Nanobody substitutions at a Dermacoccus peptidase C39 domain

How does a binder cover exposed aromatic side chains without mishandling the charges beside them? That was the problem posed by this site on a peptidase C39 domain-containing protein from Dermacoccus, where tryptophan and phenylalanine lay among arginine, lysine and aspartate, across strands, loops and a helical stretch.

Target sequence: MTEPDQVQGADWEAWRTVGCGVEALHHVLTQADVDVNLNEVLRAALAADGYDDALGWRHRALVEVAAAHGVPGEIVSGLDVDTLTHNGGAVWLVSVTAPEQFACTHLVAPDSRDGRLDVFWPQVHPQFGGRFLADPRWFGPKMTGRGTQFEVSA

Starting nanobody (VHH): QVQLQESGGGLVQAGGSLRLSCAASGRTLGTYFIGWFRQAPGKEREFVATVEWKEGIEVYADFVKGRFTLSRDNAKNMVYLQMNSLKPEDTAVYYCGAIPASALFPSVSDVAYWGQGTQVTVSS

Co-folded model of the target and the binder:
């Protein structure tokens, strides 16, 4: 549970190690050409009661933050990697299975051109980059089946 | 145990190409991703690309997409990294590494076995 003073004074550097949902949402908003920084996204997500110590970042809170910036999204269940590859050009936030020691990991699956996925994976380690070009067979088994499809204007 | 030996490094002009080779040997290779990492002077070692040994499932860091390509020859127990359009910022020691297939990320911290490294120098 996030205390009110933590929301008001929240800083990205202090939240970085558990900030996967915020970093992924910031990526989504950036793809939608929204001019917002990580601290602003972090504070909005925390104000929406978006973080849980056991479950990580709540999808509903992230959707609410995105909608407040004019980027509506719809939470989808039963999401598989074939849906991502057949919906190239869509902007997604995708829930993946993580070991118990991680709070959560959320991904954005951009265009599936060339039969690969260009995956933004929030940084969990300084030496591990935020984007990967990955075989769908690598990504698919990590998916929990829950994600959000965002409407991004051209 | 897994043993890895790199070769193919050298000096090349910007815009040039090199192919790195990693000879892998040992028991249980099929339980690993075998791949490439690099360490530039004064920087931390970073992921470049991996391939799952048995099925050939590939993952690339975004900074190398379109320029570097993995391939493998299972009959010779080799993994290759074809590096095209080389830039001075690609200058680094390149290491072959074996990551358990159960690892969540192709992370330096999850590498179980390292090769000795091979120097790549790209002159401007």
């Amino acid at each position: 549970m996030t205390e009110p003073d933590q929301v008001q004074g929240a800083d990205w550097e202090a939240w970085r190690t558990v900030g996967c949902g915020v970093e992924a949402l910031h990526h989504v908003l950036t793809q939608a050409d929204v001019d917002v920084n990580l601290n602003e996204v972090l504070r909005a997500a925390l104000a929406a009661d978006g973080y849980d110590d056991a479950l990580g970042w709540r999808h509903r809170a992230l959707v609410e933050v995105a909608a407040a910036h004019g980027v509506p999204g719809e939470i989808v269940s039963g999401l598989d990697v074939d849906t991502l590859t057949h919906n190239g050009g869509a902007v997604w936030l995708v829930s993946v299975t993580a070991p118990e020691q991680f709070a959560c990991t959320h991904l954005v699956a951009p265009d599936s051109r060339d039969g690969r996925l260009d995956v933004f994976w929030p940084q969990v380690h300084p030496q591990f980059g935020g984007r990967f070009l990955a075989d769908p067979r690598w990504f698919g088994p990590k998916m929990t089946g829950r994600g959000t499809q965002f409407e991004v204007s051209a | 145990q897994v043993q890895l030996q790199e070769s193919g490094g050298g000096l090349v002009q910007a815009g040039g190409s090199l192919r790195l080779s990693c000879a892998a040997s040992g028991r249980t290779l099929g339980t690993y991703f075998i791949g490439w990492f690099r360490q530039a002077p004064g920087k931390e070692r970073e992921f470049v690309a991996t391939v799952e040994w048995k099925e050939g499932i590939e993952v690339y860091a975004d900074f190398v997409k379109g320029r570097f390509t993995l391939s493998r020859d299972n009959a010779k127990n080799m993994v290759y990294l074809q590096m095209n359009s080389l830039k001075p910022e690609d200058t680094a020691v390149y290491y072959c590494g074996a990551i358990p297939a159960s690892a969540l990320f192709p992370s330096v911290s999850d590498v179980a076995y390292w090769g000795q490294g091979t120097q790549v120098t790209v002159s401007s």

Nothing here was measured: the structures were predicted, and every effect on binding was inferred from a model's assessment of the interface. Each variant was made from, and compared with, the best design so far, called the incumbent. All substitutions were in the nanobody, numbered sequentially rather than by an antibody scheme.

1. p.Leu104Met, in CDR3, gave a predicted loss. Leucine had rested against the target's Pro99, whereas the methionine variant could not be placed reliably. Both residues are hydrophobic, so leucine's branched, less flexible shape may have mattered.

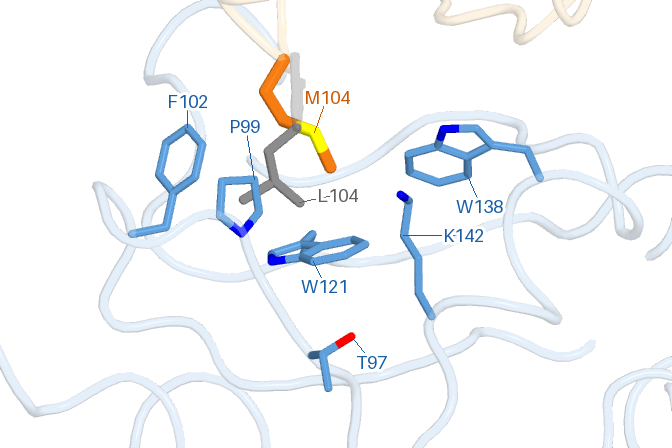
p.Leu104Met near target Pro99 and Trp121, with the old side chain in gray, the new in orange and target residues in blue. Only one of the repeated predictions is pictured each time, with dashes for its possible hydrogen bonds; some don't hold up in repeat predictions, and the text doesn't count them.

2. The predicted effect of p.Glu55Gln, in CDR2, was negative. Glutamate had only grazed the target's Arg137, yet the neutral amide left the binding geometry uncertain. So marginal a contact did not explain the result.

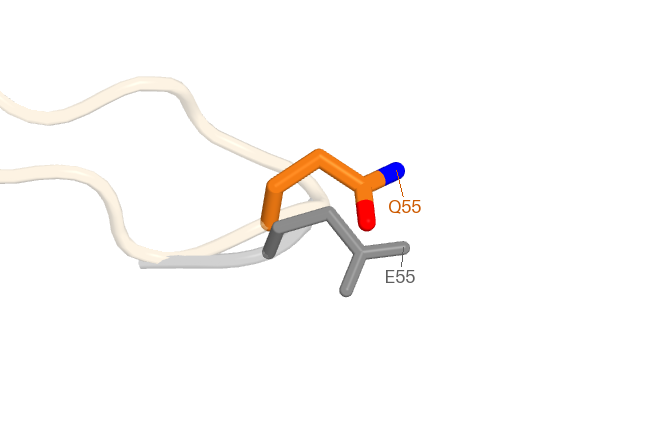
p.Glu55Gln laid onto the earlier pose, with no target residue close enough to draw.

3. With p.Ser109Pro in CDR3 came a predicted gain, and a new incumbent. Serine had brushed the target's Gln127, and proline brushed Phe128 as well. Elsewhere, nanobody Val59 picked up target Ala134, while nanobody Lys65 came near the like-charged target Arg113. With so little direct contact, proline may have helped by restraining the loop.

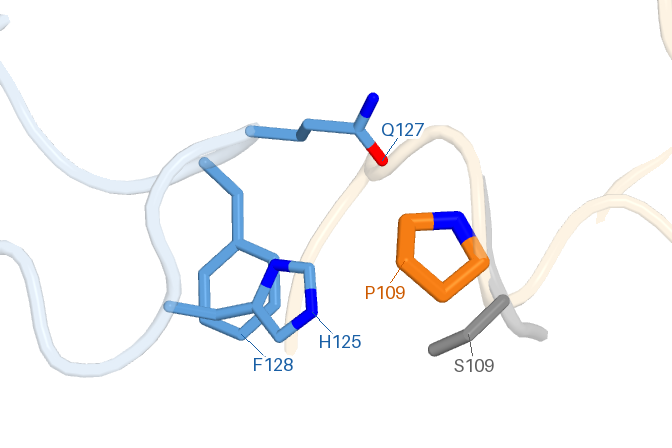
p.Ser109Pro with target His125, Gln127 and Phe128.

4. p.Val59Gln, in CDR2, produced a large predicted loss. Valine had nestled against the target's Phe132, Ala134 and Trp138, and glutamine yielded no dependable model of the complex. A longer, polar side chain probably suited that nonpolar surface poorly.

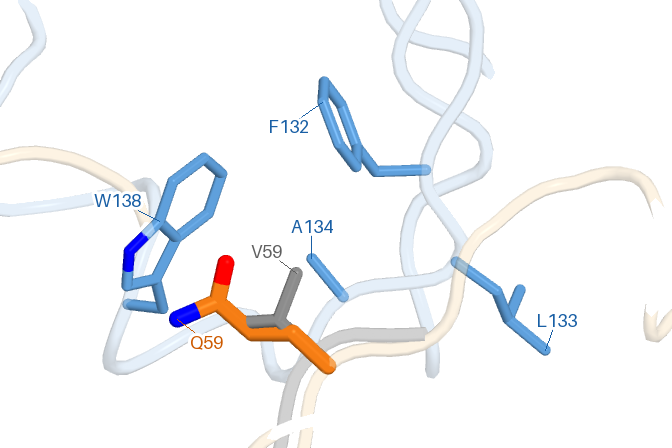
p.Val59Gln laid onto the earlier pose, beside target Phe132, Ala134 and Trp138.

5. For p.Leu104Ala, the predicted effect was strongly negative. In the incumbent, leucine lay against the target's Pro99 and Trp121; with alanine, the model found no convincing arrangement. A methyl group was presumably too small to cover those rings.

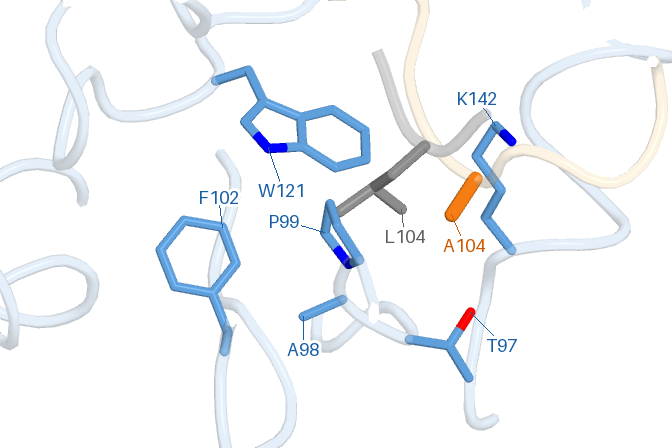
p.Leu104Ala near target Pro99, Phe102 and Trp121.

6. A large predicted loss followed p.Phe105Asn in CDR3. Phenylalanine had leaned on the target's Trp121 and Phe128, and the asparagine variant had no trustworthy placement. A small amide likely offered too little nonpolar surface to these aromatic partners.

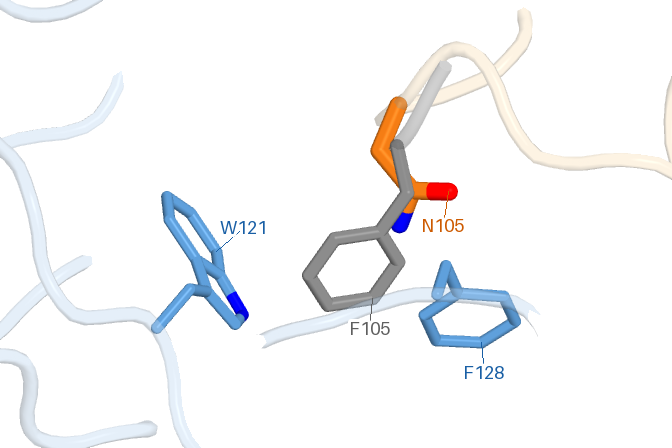
p.Phe105Asn laid onto the earlier pose, beside target Trp121 and Phe128.

7. p.Leu104Lys brought a large predicted loss. Leucine's contacts with target Pro99 and Trp121 gave way to an ill-defined complex. Lysine has length, but it is flexible and charged, probably a poor match for a hydrophobic patch with the target's own Lys142 nearby.

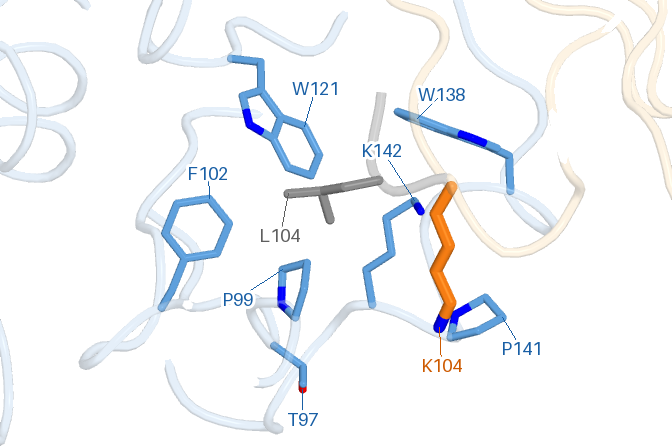
p.Leu104Lys near target Pro99, Trp121 and Lys142.

8. The predicted effect of p.Glu58Trp, in CDR2, was positive, and this variant became the incumbent. Glutamate had formed a salt bridge with target Arg116 and a backbone-to-backbone hydrogen bond with Asp135. Tryptophan gave up the salt bridge but kept the backbone pairing, lay along Leu133, Ala134 and Asp135, and added hydrogen bonding to Asp135. The backbones of nanobody Glu55 and Gly56 also bonded to target Arg137. Meanwhile, nanobody Val59 left Ala134, Pro106 left Phe132, and Lys65 moved away from Arg113. A broad ring that can donate a hydrogen bond apparently outweighed the ion pair.

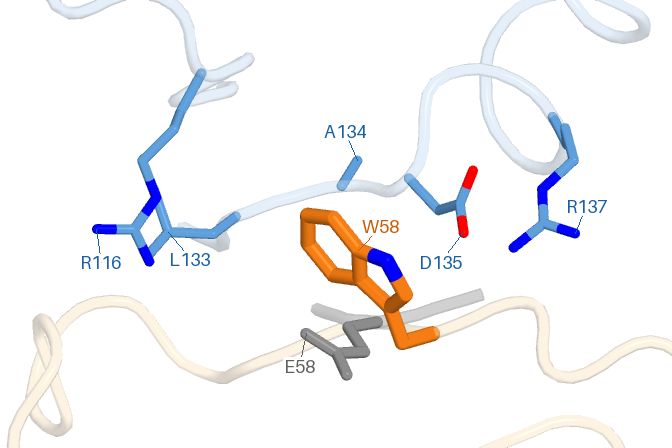
p.Glu58Trp with target Arg116, Leu133, Ala134, Asp135 and Arg137.

9. p.Trp58Tyr led to a large predicted loss. Tryptophan's packing and hydrogen bonds along target Leu133 to Asp135 were replaced by an uncertain fit. Tyrosine's smaller ring and differently placed donor may not have matched the indole, although that hardly explained a collapse where glutamate had been tolerated.

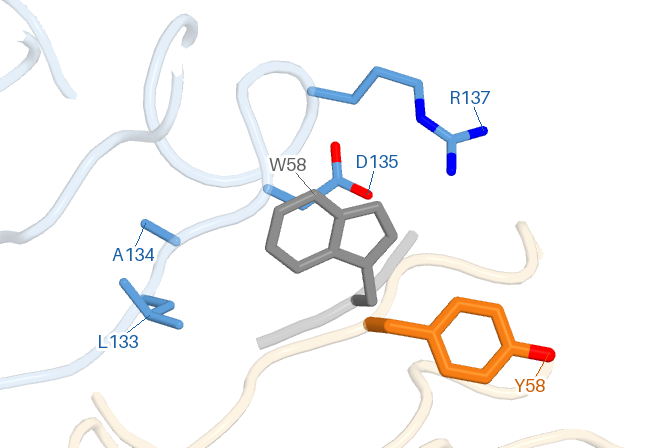
p.Trp58Tyr beside target Leu133, Ala134 and Asp135.

10. For p.Pro106Arg, in CDR3, the outcome was a large predicted loss. Proline had sat against the target's Trp138 in this incumbent, and arginine left the nanobody without a clear docking position. The substitution added bulk and charge while freeing the backbone, and any of these could have hurt.

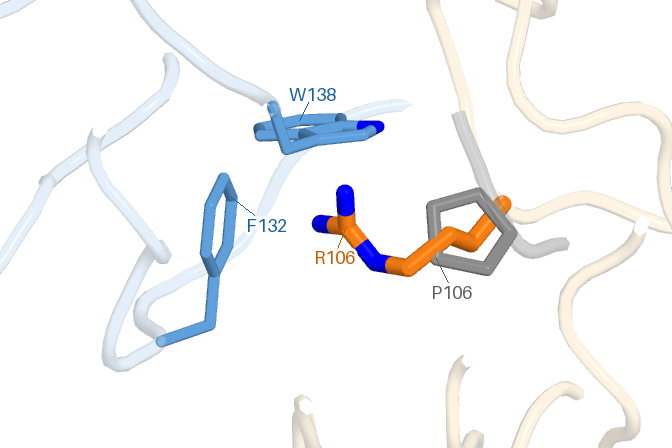
p.Pro106Arg with target Phe132 and Trp138.

11. p.Phe33Asn, in CDR1, had a negative predicted effect. Phenylalanine had met the target's Trp138, while asparagine made no lasting contact. Nanobody Trp58 gained target Arg116 but lost a backbone hydrogen bond to Asp135, and Gly56 lost its bond to Arg137. The phenyl ring may therefore have helped seat CDR2 as well.

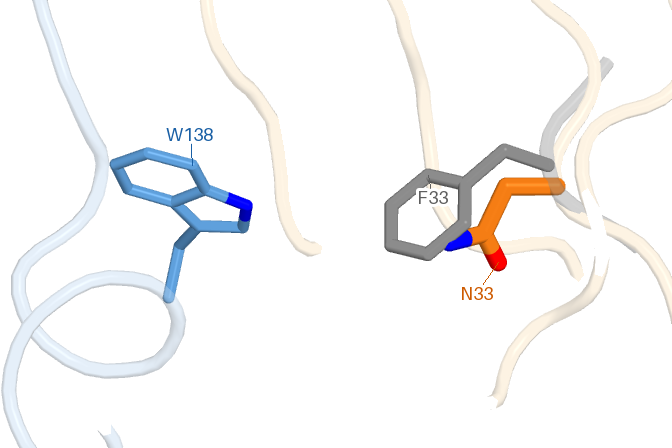
p.Phe33Asn beside target Trp138.

12. The predicted loss from p.Val59Gly was large. Without valine against the target's Phe132 and Trp138, the complex could not be modelled with assurance. Since glutamine had also fared badly, the position seemed to need a compact hydrophobic side chain.

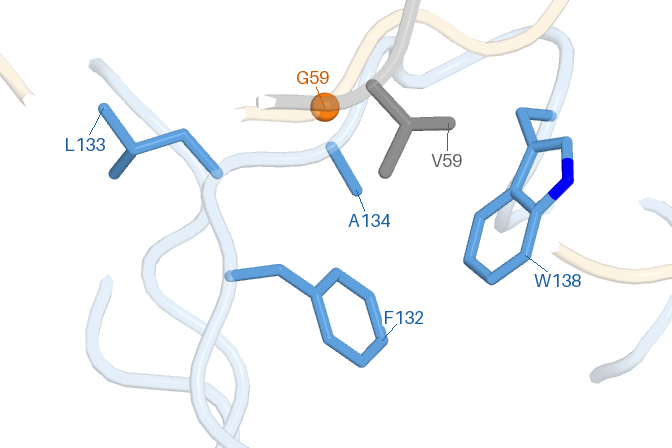
p.Val59Gly laid onto the earlier pose, near target Phe132 and Trp138.

13. p.Phe105Leu gave a predicted gain and took over as the incumbent. By this stage phenylalanine was contacting the target's Val124, Phe132 and Trp138. Leucine dropped Val124, kept the others and reached Trp121 and Phe128, while nanobody Pro106 regained Phe132. A smaller, branched hydrophobe seemingly fitted among these rings better than another flat ring did.

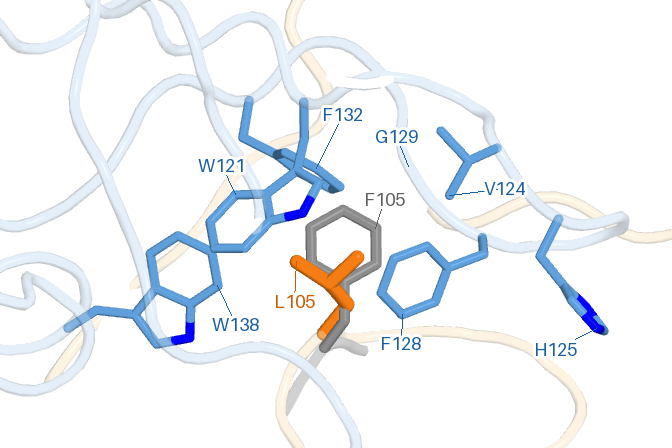
p.Phe105Leu among target Trp121, Val124, Phe128, Phe132 and Trp138.

14. p.Leu104Phe was predicted to be roughly neutral, so leucine stayed. Leucine now touched the target's Pro99, Trp121, Phe128 and Lys142, with a backbone hydrogen bond to Lys142. Phenylalanine kept all but Phe128 and added Thr97, Ala98 and Phe102, while nanobody Pro109 lost Gln127. The patch evidently had room for either bulky hydrophobe, but wider contact brought no clear advantage.

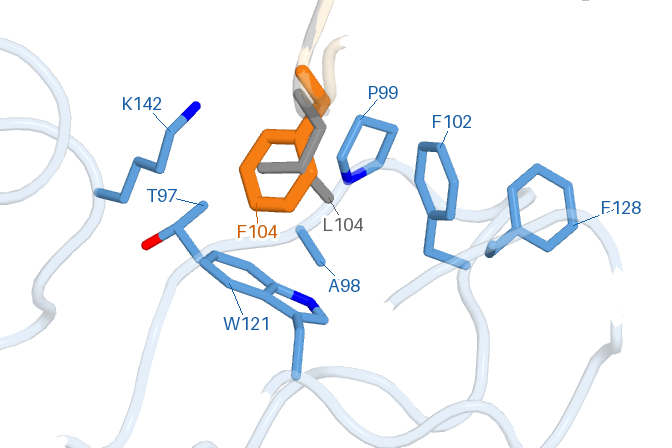
p.Leu104Phe with target Thr97, Ala98, Pro99, Phe102, Trp121 and Lys142.

15. With p.Pro106Gly, the predicted effect was sharply negative. Proline had pressed on the target's Phe132, whereas glycine held no consistent contact and the nanobody shifted. Its Leu105 lost target Trp121 and Phe128, though Trp58 gained Arg116. Taken with the arginine result, this suggested that proline both supplied packing and held its neighbour in place.

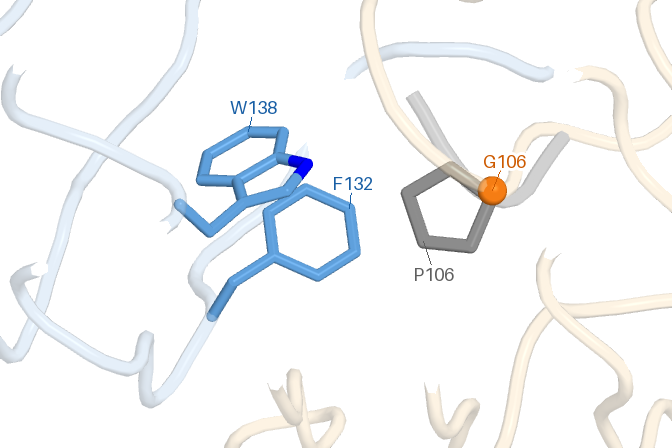
p.Pro106Gly beside target Phe132 and Trp138.

16. No real change was predicted for p.Ser107His in CDR3, and the incumbent stood. Serine had skimmed the target's Gln127 and Phe128; histidine hydrogen-bonded to the Gln127 backbone. At this probably exposed edge, the new bond may have done little more than replace one to water.

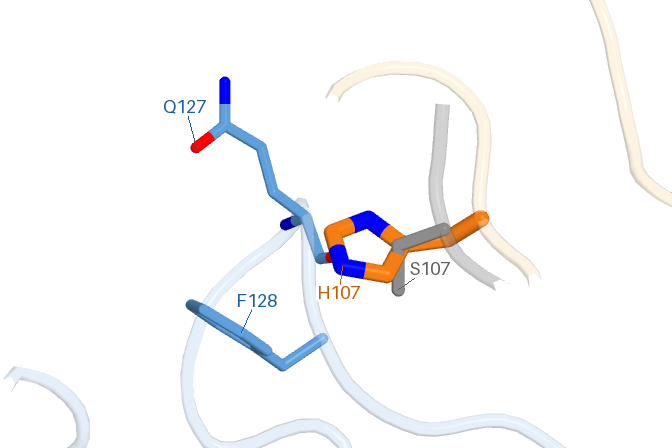
p.Ser107His with target Gln127 and Phe128.

17. p.Glu55Lys left the prediction about level and was not carried forward. Both residues bonded to the target's Arg137 through their backbone, which could explain why reversing the charge mattered so little. It also argued against a simple charge explanation for the earlier glutamine result, though that had come from a different incumbent.

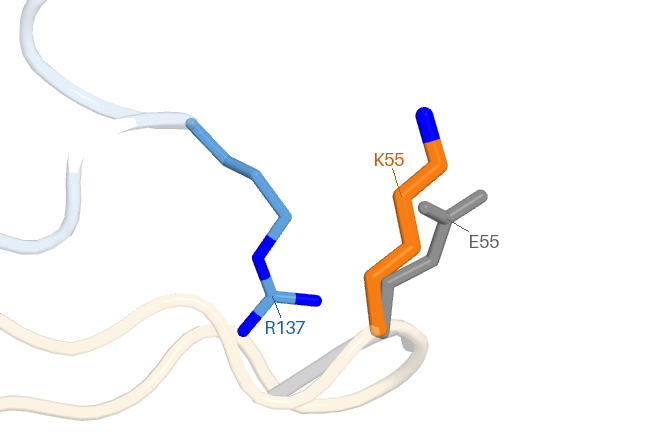
p.Glu55Lys beside target Arg137.

18. p.Leu105Asn resulted in a large predicted loss. Asparagine retained the target's Phe128 and Trp138 but lost leucine's contacts with Trp121 and Phe132, and nanobody Gly56 lost its hydrogen bond to Arg137. As before, a polar amide appeared ill suited to this aromatic cluster.

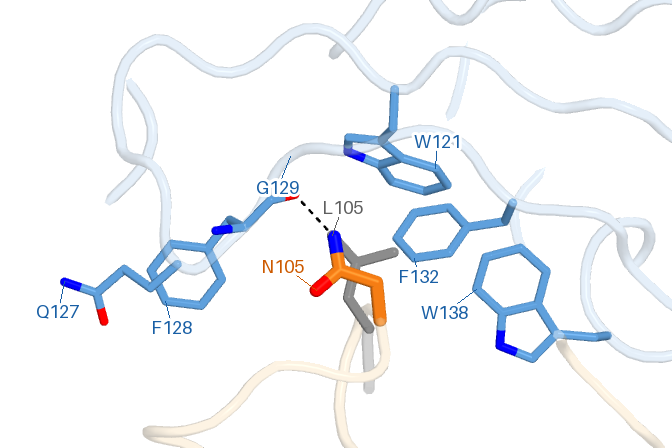
p.Leu105Asn among target Trp121, Phe128, Phe132 and Trp138.

The best design overall was variant 13, carrying p.Glu58Trp/p.Phe105Leu/p.Ser109Pro. It showed a large predicted gain over the start, and its interface was modelled with confidence.

Final nanobody: QVQLQESGGGLVQAGGSLRLSCAASGRTLGTYFIGWFRQAPGKEREFVATVEWKEGIWVYADFVKGRFTLSRDNAKNMVYLQMNSLKPEDTAVYYCGAIPASALLPSVPDVAYWGQGTQVTVSS

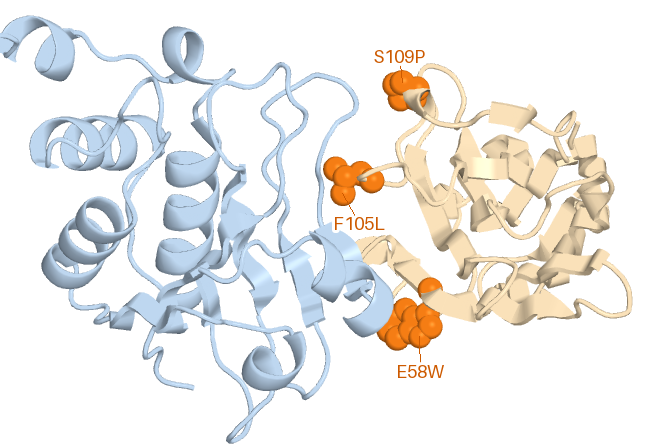
The whole final complex, with the target in pale blue, the nanobody in pale orange and the side chains that differ from the start as orange spheres.

What did this target want from a binder? The predictions favored well-fitted nonpolar side chains over its Trp121, Phe128, Phe132 and Trp138. In the nanobody, that meant leucine at 105, valine at 59, phenylalanine at 33 and proline at 106, with leucine or phenylalanine at 104 extending toward target Pro99. Proline at 109 helped from the margin, possibly by stiffening CDR3.

They also favored tryptophan at nanobody position 58, lying along target Leu133 to Asp135. Around it, nanobody Trp58, Tyr60 and Asp62 paired backbone to backbone with target Asp135, Leu133 and Arg131, respectively. Nanobody Phe47, Ile57, Tyr60 and Asp62 all contacted the target but were never varied, so their side-chain preferences remained untested.

The predictions disfavored polar, charged or very small replacements at the hydrophobic positions, as well as methionine at 104 and tyrosine at 58. Extra contacts at 104 and 107 earned nothing clear, and position 55 accepted lysine although glutamine had fared worse. Overall, the models favored close nonpolar fit supported by backbone hydrogen bonds.